# Nanobody substitutions against a HesB/YadR/YfhF-family protein, worked through one mutant at a time

The target is a HesB/YadR/YfhF-family protein from Actinomycetes, possibly one domain of a longer chain. The family is generally associated with iron–sulfur cluster assembly.

Target sequence: MLTISESAAEVIKLVLVGGDSSEGSGLRIAPAGDGLQASIASAPEATDQVVEASGIRVFLEEQVAQLLDDKTLDAERDANGELALAVRD

The binder is a nanobody, so three loops (CDR1, CDR2 and CDR3) do most of the touching. Residues are numbered straight along the chain, not by an antibody scheme.

Starting binder sequence: QVQLVESGGGLVRTGGSLRLSCAASGSISSLYDAKWYRQAPGLQREWIATILNNVNKRYASSVEGRFTGSRENEETVYLYLNNLEPEDTAVYYCEVTELLTRRSYWGQGTQVTVSS

Predicted structure:
């Protein structure tokens, strides 16, 4: 199961607070081309794995849940010092 | 695959206002930050704003209080330029970076010219 760091949860909270989020919203991670793409979703899809941490929810598309098993979703700073998301071992 | 187009630049007098827009043609994840930069002739490109969403925004001290960013939808980011000064004359660029993939997209720039 994907581990969500405290820092990543804070970034996700910032994204969700600023959006037009409804109760039950979370960050959905799904395949996009050769990689992964994140979006705000109001609810998980039927086969999504739901990961909860620090008051936020992450919805993992079925194959993504397998790919990210035992990985960590973390935060790091970009060139301007702003937090961004990253997947780590 | 994704192209960004800045628009809204132009010639304006000191004290005037402009609205710049940065629009995507194609699909962009709704989770990206948008940054605005500017580059005056002979100078290095300067970061001026980061807009994650309409709540979480940061500005360079040189423009804070005068420039405001906003996101109208998942495809368009705006930068409102108020109380313009001749020193604000530059080409303005937007950069959109996807949060998870860290892939960046840049526009071609839009010219802002502030006359006395």
């Amino acid at each position: 199961m994907l581990t969500i760091s405290e820092s990543a949860a804070e970034v996700i909270k910032l994204v969700l607070v600023g959006g037009d989020s409804s109760e039950g919203s979370g960050l959905r991670i799904a395949p996009a081309g050769d990689g992964l793409q994140a979006s705000i979703a109001s609810a998980p899809e039927a086969t999504d794995q739901v990961v909860e941490a620090s008051g936020i929810r992450v919805f993992l598309e079925e194959q993504v849940a397998q790919l990210l098993d035992d990985k960590t979703l973390d935060a790091e700073r970009d060139a301007n010092g702003e937090l961004a998301l990253a997947v780590r071992d | 695959q994704v192209q960004l187009v800045e628009s809204g630049g132009g010639l304006v007098r000191t004290g005037g206002s402009l609205r710049l827009s940065c629009a995507a043609s194609g699909s962009i994840s709704s989770l990206y930050d948008a940054k605005w930069y500017r580059q005056a002739p002979g100078l290095q490109r300067e970061w001026i704003a980061t807009i994650l969403n309409n709540v979480n925004k940061r500005y360079a001290s040189s423009v804070e209080g005068r420039f405001t960013g906003s996101r109208e939808n998942e495809e368009t980011v705006y930068l409102y330029l108020n109380n313009l000064e001749p020193e604000d004359t530059a080409v303005y660029y937007c950069e959109v970076t996807e949060l998870l993939t860290r892939r960046s997209y840049w526009g071609q720039g839009t010219q802002v010219t502030v006359s006395s």

## The site on the target

The nanobody sits where a target helix (V11, L14, V15, G18) lies beside strands. One strand region runs L36 to I40, and another runs E76 to V87 with a turn at N80. The middle is greasy, with V15, L27, I29, L36, L83 and L85. The rim is polar and charged, with E76, R77, D78 and E82.

In the starting model, the binder's L31 (CDR1) and L100 (CDR3) cover greasy surface. Its N53 and V55 (CDR2) meet the helix end at L14 and G18. Its K35, R58 and R102 pair with target acids, while its D33 sits uncomfortably near the target's D78.

Both the structures and the effects described here are computed, not measured. Each mutant is compared with the current lead, which at first is the starting binder.

## CDR2 at the helix end, and the CDR3 tip

The computed entry for V to G at position 55 lists its effect on binding as strongly unfavorable, so the starting binder stays the lead. V55 is a CDR2 residue that packs on the target's G18. The model gives no trustworthy placement for G55, so its new contacts can't be read. A likely reason is that glycine has no side chain to fill the space V55 covers.

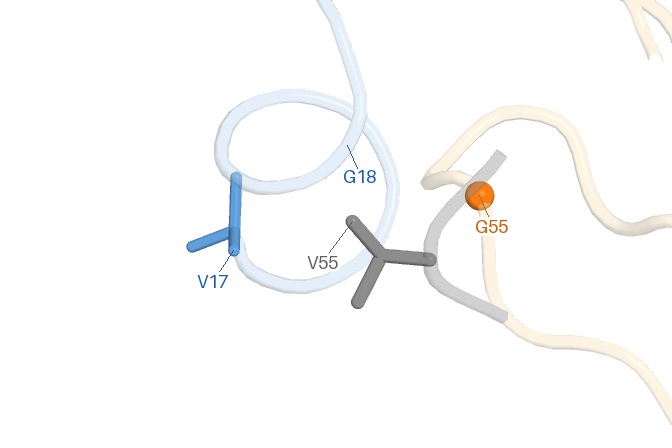
V to G at position 55, old side chain gray, new one orange and target residues V17 and G18 blue, with the variant laid onto the earlier design's pose. Only one of the repeated predictions is pictured each time, with dashes for its possible hydrogen bonds; the text follows the consensus of the predictions, so the two can differ.

According to the prediction, T to S at position 101 makes the binder better at holding the target, and it becomes the current lead. This CDR3 residue only grazes the target's L36, before and after. The one visible gain is next door, where the binder's L100 now also packs on L85. Perhaps the smaller side chain lets its neighbor settle, but the contacts don't really explain the result.

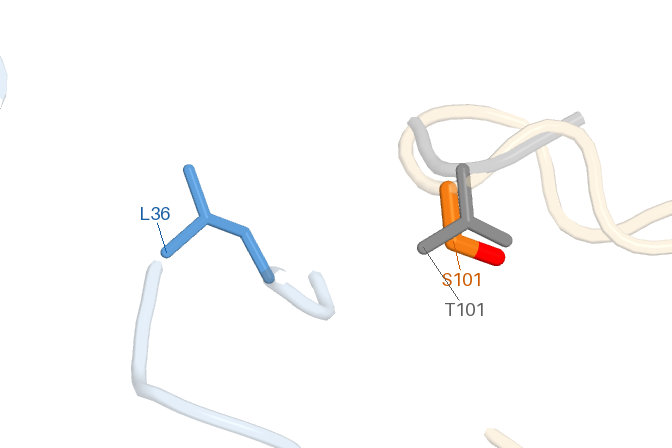
T to S at position 101, beside target residue L36.

The mutant with N to Y at position 56 is a stronger predicted binder than the current lead, and it takes over. N56, in CDR2, makes only marginal contact with the target's L14. Y56 packs on L83 and hydrogen-bonds to R77, and the binder's L31 also picks up packing on I40. Tyrosine plausibly suits this spot because its ring can cover a greasy residue while its hydroxyl serves a polar one.

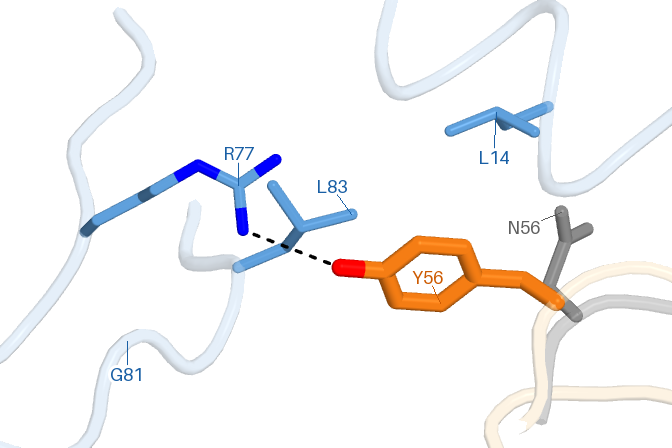
N to Y at position 56, with target residues L14, R77, G81 and L83.

## CDR1 along the Q37–I40 strand, and CDR3 opposite it

Per the model, S to R at position 30 probably impairs recognition of the target, and by a large margin, so the lead is unchanged. S30 is a CDR1 residue that packs on S39 and hydrogen-bonds to the backbone of I40. R30 packs on Q37 instead, and the neighboring S29 loses its contacts with Q37 and A38. L99 gains packing on L85, which doesn't make up for it in the prediction. The long, charged side chain probably disturbs a snug polar fit here.

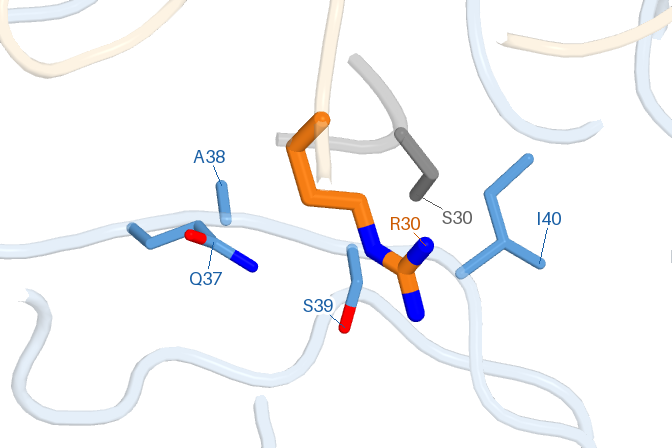
S to R at position 30, with target residues Q37, A38, S39 and I40.

Next comes a triple mutant: S to K at position 29, L to W at position 100 and R to H at position 102. Its predicted affinity for the target is far lower than the current lead's, so it is dropped. In the lead, S29 touches Q37 and hydrogen-bonds to the backbone of A38, L100 packs on I29, L36, A38 and L85, and R102 forms a salt bridge with D78. None of the three replacements is placed reliably. Losing some of R102's positive charge near D78 could hurt, but the three effects can't be separated.

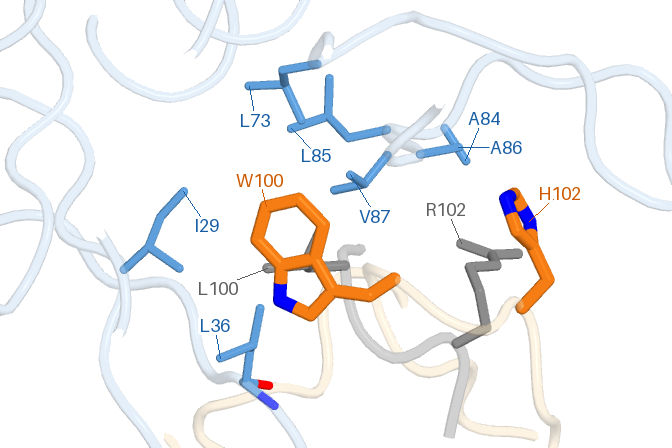
L to W at position 100 and R to H at position 102, near target residues I29, L36, L73, A84, L85, A86 and V87.

If we introduce L to M at position 99, what the model shows is looser binding, so the lead stays. L99 sits in CDR3 and pairs backbone to backbone with the target's L85. M99 packs on L83, but that backbone pairing is no longer seen. Its loss is the likeliest reason, since both side chains are greasy and similar in size.

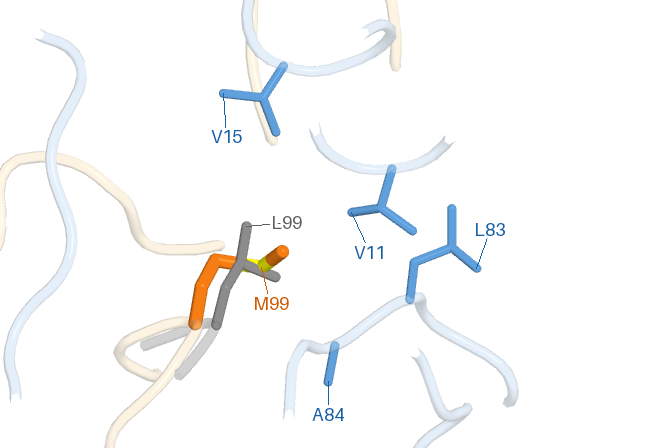
L to M at position 99, with target residues V11, V15, L83 and A84.

Another triple follows: S to D at position 29, S to P at position 30 and L to A at position 100. The computed entry lists its effect on binding as strongly unfavorable, and the lead holds. The two serines hydrogen-bond to the backbones of A38 and I40, while L100 covers the greasy patch from I29 to L85. The model can't settle on a pose for the replacements. Alanine is too small to cover what leucine covers, which may contribute, but no single substitution can be blamed.

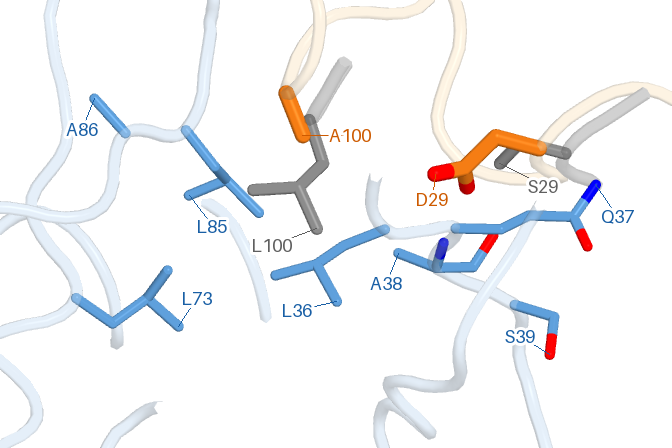
S to D at position 29 and L to A at position 100, near target residues L36 to S39, L73, L85 and A86, with the variant laid onto the earlier design's pose.

## CDR2 over L14 and L83, and the CDR3 tip again

According to the prediction, N to D at position 53 makes the binder much worse at holding the target, so the lead remains. N53 is a CDR2 residue whose side chain hydrogen-bonds to the backbone of L14 while packing on G18. D53 has no dependable pose. The two side chains are nearly the same size, so the added negative charge, and the loss of the amide's NH group, are the probable culprits.

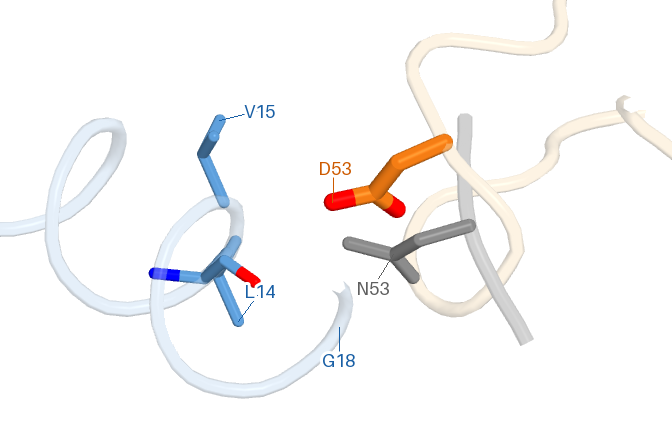
N to D at position 53, with target residues L14, V15 and G18.

The mutant with Y to Q at position 56 is a weaker predicted binder than the current lead, and it isn't kept. Y56 has been packing on L83 and bonding to R77, whereas Q56 only packs on L14. Contacts also thin out elsewhere: K35 leaves E82, V55 leaves G18 and R102 leaves A84. Glutamine is polar but has no aromatic ring, which fits the loss of cover over L83.

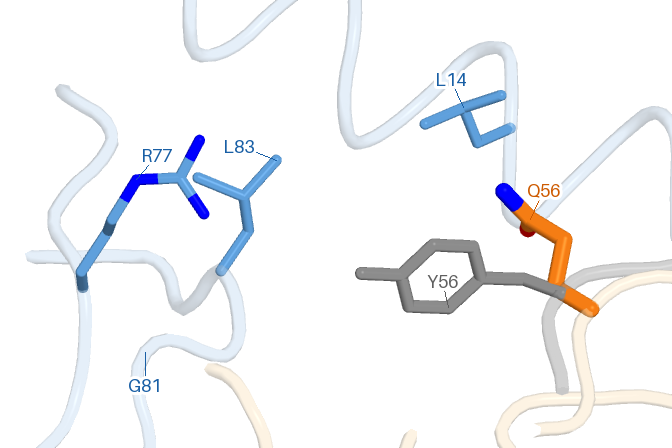
Y to Q at position 56, with target residues L14, R77, G81 and L83.

Per the model, S to N at position 101 probably impairs recognition of the target, so S101 stays in the lead. Both residues merely skim L36, and no other contact changes. The contacts therefore don't account for the drop. Asparagine's extra bulk at the CDR3 tip is a possible reason, no more than that.

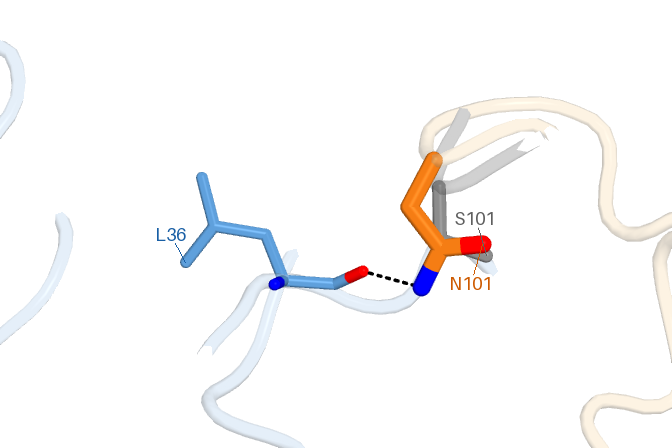
S to N at position 101, beside target residue L36.

## CDR3 against L85, and CDR1 against A38

For L to H at position 99, predicted affinity for the target is higher than the current lead's, and H99 is carried forward. L99 offers only its backbone pairing with L85. H99 packs on A84 and L85, and its side chain hydrogen-bonds to the backbone of L85. In CDR1, L31 now pairs backbone to backbone with A38, though it gives up packing on L27. Histidine can be both flat and polar, which probably suits an exposed strand backbone.

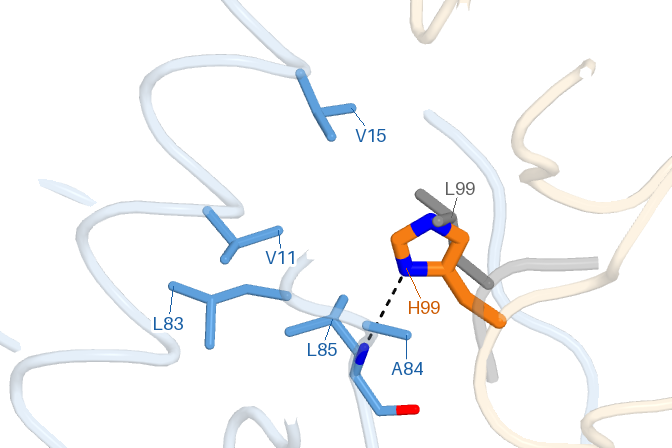
L to H at position 99, with target residues V11, V15, L83, A84 and L85.

If we introduce S to K at position 30, the model shows looser binding, and the lead is unchanged. S30 now packs on Q37. K30 barely reaches A38, and the adjacent S29 loses its hydrogen bond to Q37. As with arginine earlier, a long positive side chain seems to find no partner here in this background.

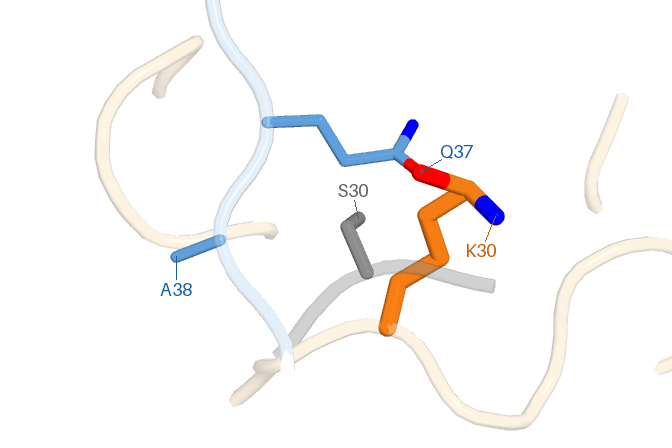
S to K at position 30, with target residues Q37 and A38.

The computed entry for L to W at position 100, now tested alone, lists a strongly unfavorable effect on binding, so L100 stays. This CDR3 leucine packs on I29, A38, L85 and A86 and pairs with the backbone of L85. W100 gets no pose worth reading. Tryptophan is greasy too, so size is the likelier problem: the pocket that takes leucine probably has no room for a double ring.

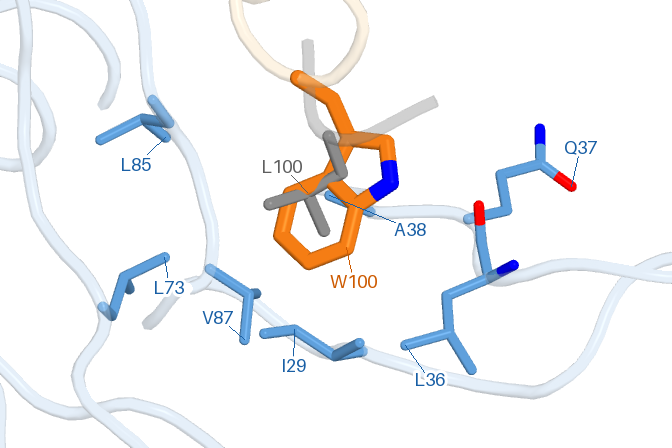
L to W at position 100, with target residues I29, L36, Q37, A38, L73, L85 and V87.

## CDR2 at the N80–E82 turn

According to the prediction, R to M at position 58 makes the binder much worse at holding the target, and the lead stands. R58 forms a salt bridge with E82 and hydrogen-bonds to the backbone of N80. M58 only packs on G81. The binder's D33 shifts close to E82, like charge against like, and K35 and Y37 lose their bonds to N80. Methionine matches arginine's reach but carries no charge to answer E82, which probably explains much of the drop.

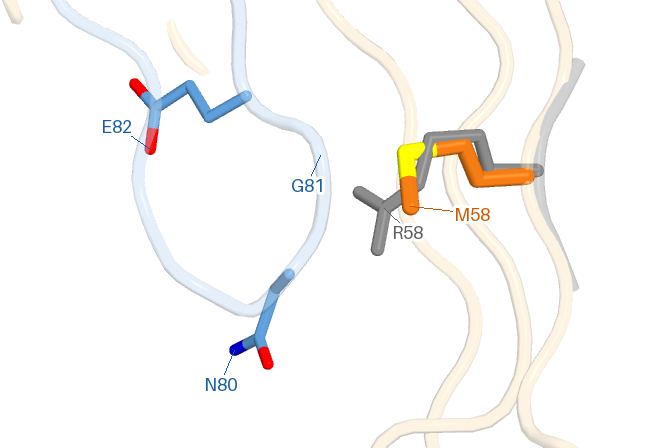
R to M at position 58, with target residues N80, G81 and E82.

The next mutant combines N to I at position 53, Y to F at position 56 and R to K at position 103. It is a far weaker predicted binder than the current lead, and it is set aside. N53 holds the backbone of L14, Y56 packs on L14 and bonds to E82, and R103 has no steady contact with the target. The new side chains aren't placed with confidence. I53 and F56 both give up polar groups that were in use, but the blame can't be divided between them.

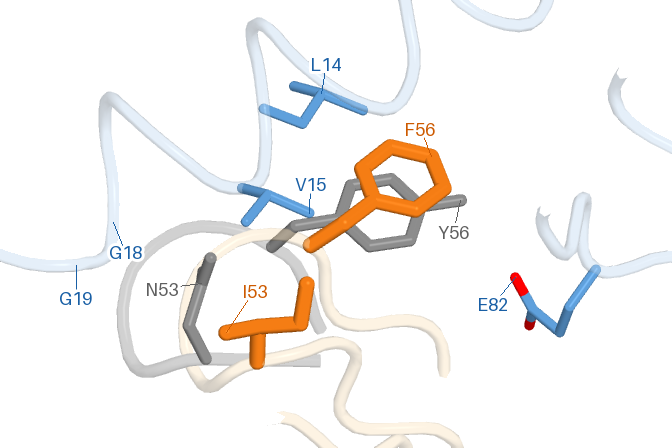
N to I at position 53 and Y to F at position 56, near target residues L14, V15, G18, G19 and E82, with the variant laid onto the earlier design's pose.

Then come S to I at position 29, Y to F at position 56 and R to Y at position 58, together. Per the model, this triple probably impairs recognition of the target severely, so the lead is retained. It replaces S29's bond to Q37, Y56's bond to E82 and R58's salt bridge with E82, and again no firm pose emerges. Each substitution removes polarity or charge from a polar contact, yet their separate shares remain unknown.

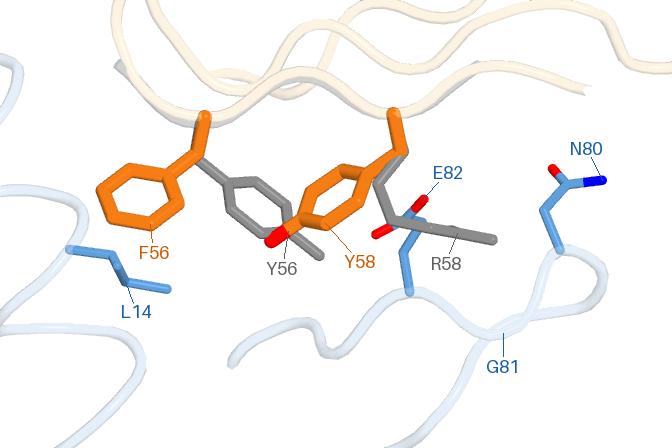
Y to F at position 56 and R to Y at position 58, near target residues L14, N80, G81 and E82, with the variant laid onto the earlier design's pose.

## CDR1 at the center of the interface

For D to N at position 33, predicted affinity for the target is higher than the current lead's, and N33 is adopted. D33 sits close to D78, acid near acid. N33 packs on E82, and its side chain hydrogen-bonds to the backbone of L83. K35 and Y37 lose their bonds to N80, but K35 now packs on E82. Removing a negative charge from an acidic neighborhood is the simplest explanation.

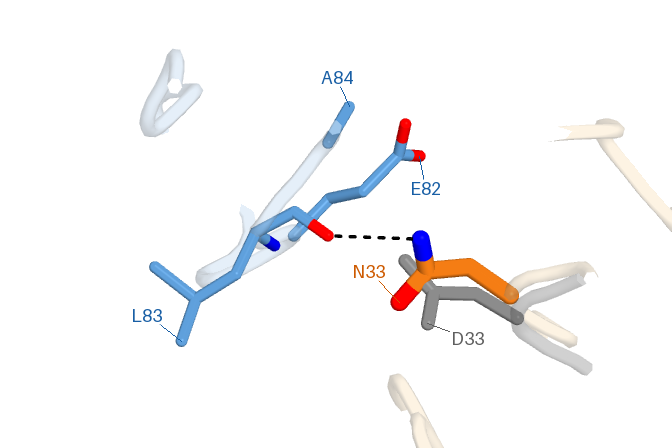
D to N at position 33, with target residues E82, L83 and A84.

If we introduce S to R at position 30, L to M at position 31 and H to M at position 99 together, the model shows tighter binding, and the triple becomes the current lead. R30 now hydrogen-bonds to the backbones of V15, L16 and D20 and to S21. M31 adds packing on V15 and L27. M99 spreads over V11, V15, L83 and A84 and keeps a backbone pairing with L85. Two flexible, greasy methionines probably suit this uneven patch. R30 and M99 each scored poorly alone in earlier backgrounds, so the gain belongs to the set.

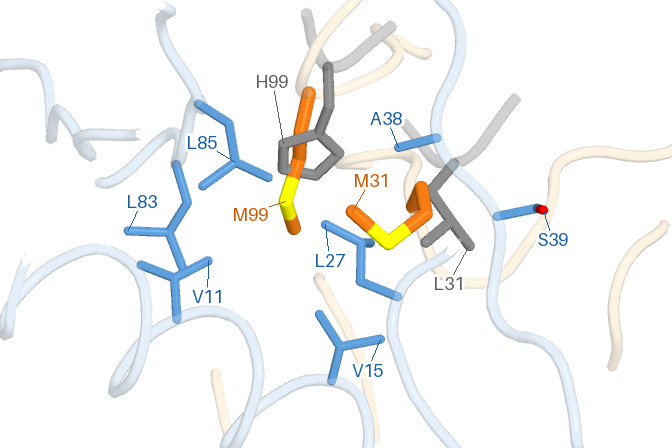
L to M at position 31 and H to M at position 99, with target residues V11, V15, L27, A38, S39, L83 and L85.

Another triple builds on that: R to E at position 30, N to Q at position 33 and L to I at position 52. The computed entry lists a strongly unfavorable effect on binding, so the lead is kept. E30 loses every hydrogen bond R30 made and only packs on I40. Q33 keeps N33's contacts, and I52 gains packing on L83. The reversed charge at position 30 is the most visible suspect, but the three changes were never separated.

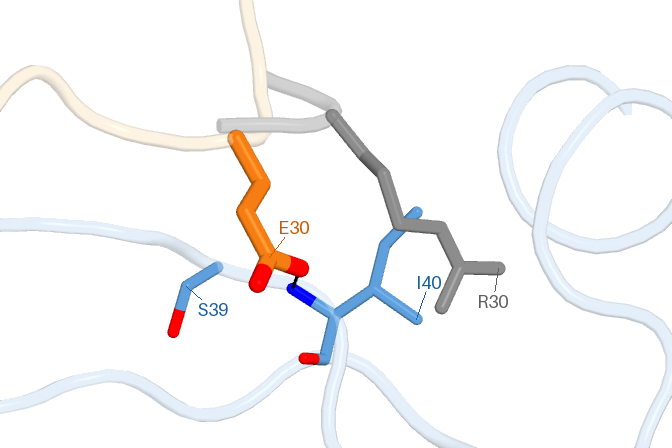
R to E at position 30, near target residues S39 and I40, with the old binder laid onto the new pose.

## The best design

The overall best is the mutant carrying R30, M31, N33, Y56, M99 and S101. It is predicted to bind far better than the starting binder, and its modelled interface is confident.

Final binder sequence: QVQLVESGGGLVRTGGSLRLSCAASGSISRMYNAKWYRQAPGLQREWIATILNNVYKRYASSVEGRFTGSRENEETVYLYLNNLEPEDTAVYYCEVTEMLSRRSYWGQGTQVTVSS

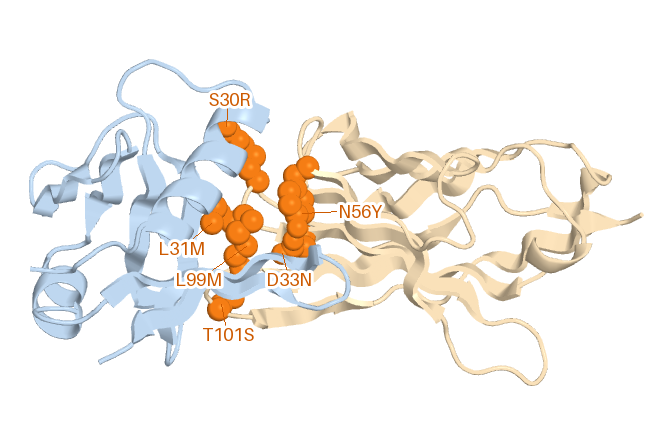
The whole final complex, target pale blue and binder pale orange, with the side chains that differ from the start as orange spheres.

## What this target wants from a binder

The predictions favor a greasy center with a polar, well-matched rim. At position 100, leucine fits the patch around I29, L36 and L85. Tryptophan alone is predicted to be far worse, and alanine fails only in company. Methionines at 31 and 99 cover the groove between V15, L27 and L83, but M99 looks good only alongside R30 and M31. In an earlier background, histidine at 99 beats leucine.

In CDR2, the predictions favor asparagine at 53 for the backbone of L14, and valine at 55 against G18. At 56 they favor tyrosine over asparagine or glutamine, while phenylalanine was tried only in failing groups. Arginine at 58 beats methionine when tested, though in the final model it is K35 that pairs with E82, and R58 lies near R77. At 101, serine is preferred to threonine or asparagine for reasons the contacts don't show.

In CDR1, avoid negative charge near D78 and E82: neutral N33 is preferred to D33. Position 30 depends on context. Serine is better than arginine or lysine in the earlier backgrounds, yet arginine works with the two methionines, where it reaches the helix end. The broader lesson is to match charge at the rim, keep bulky rings out of the L100 pocket, and retest a side chain when its neighbors change.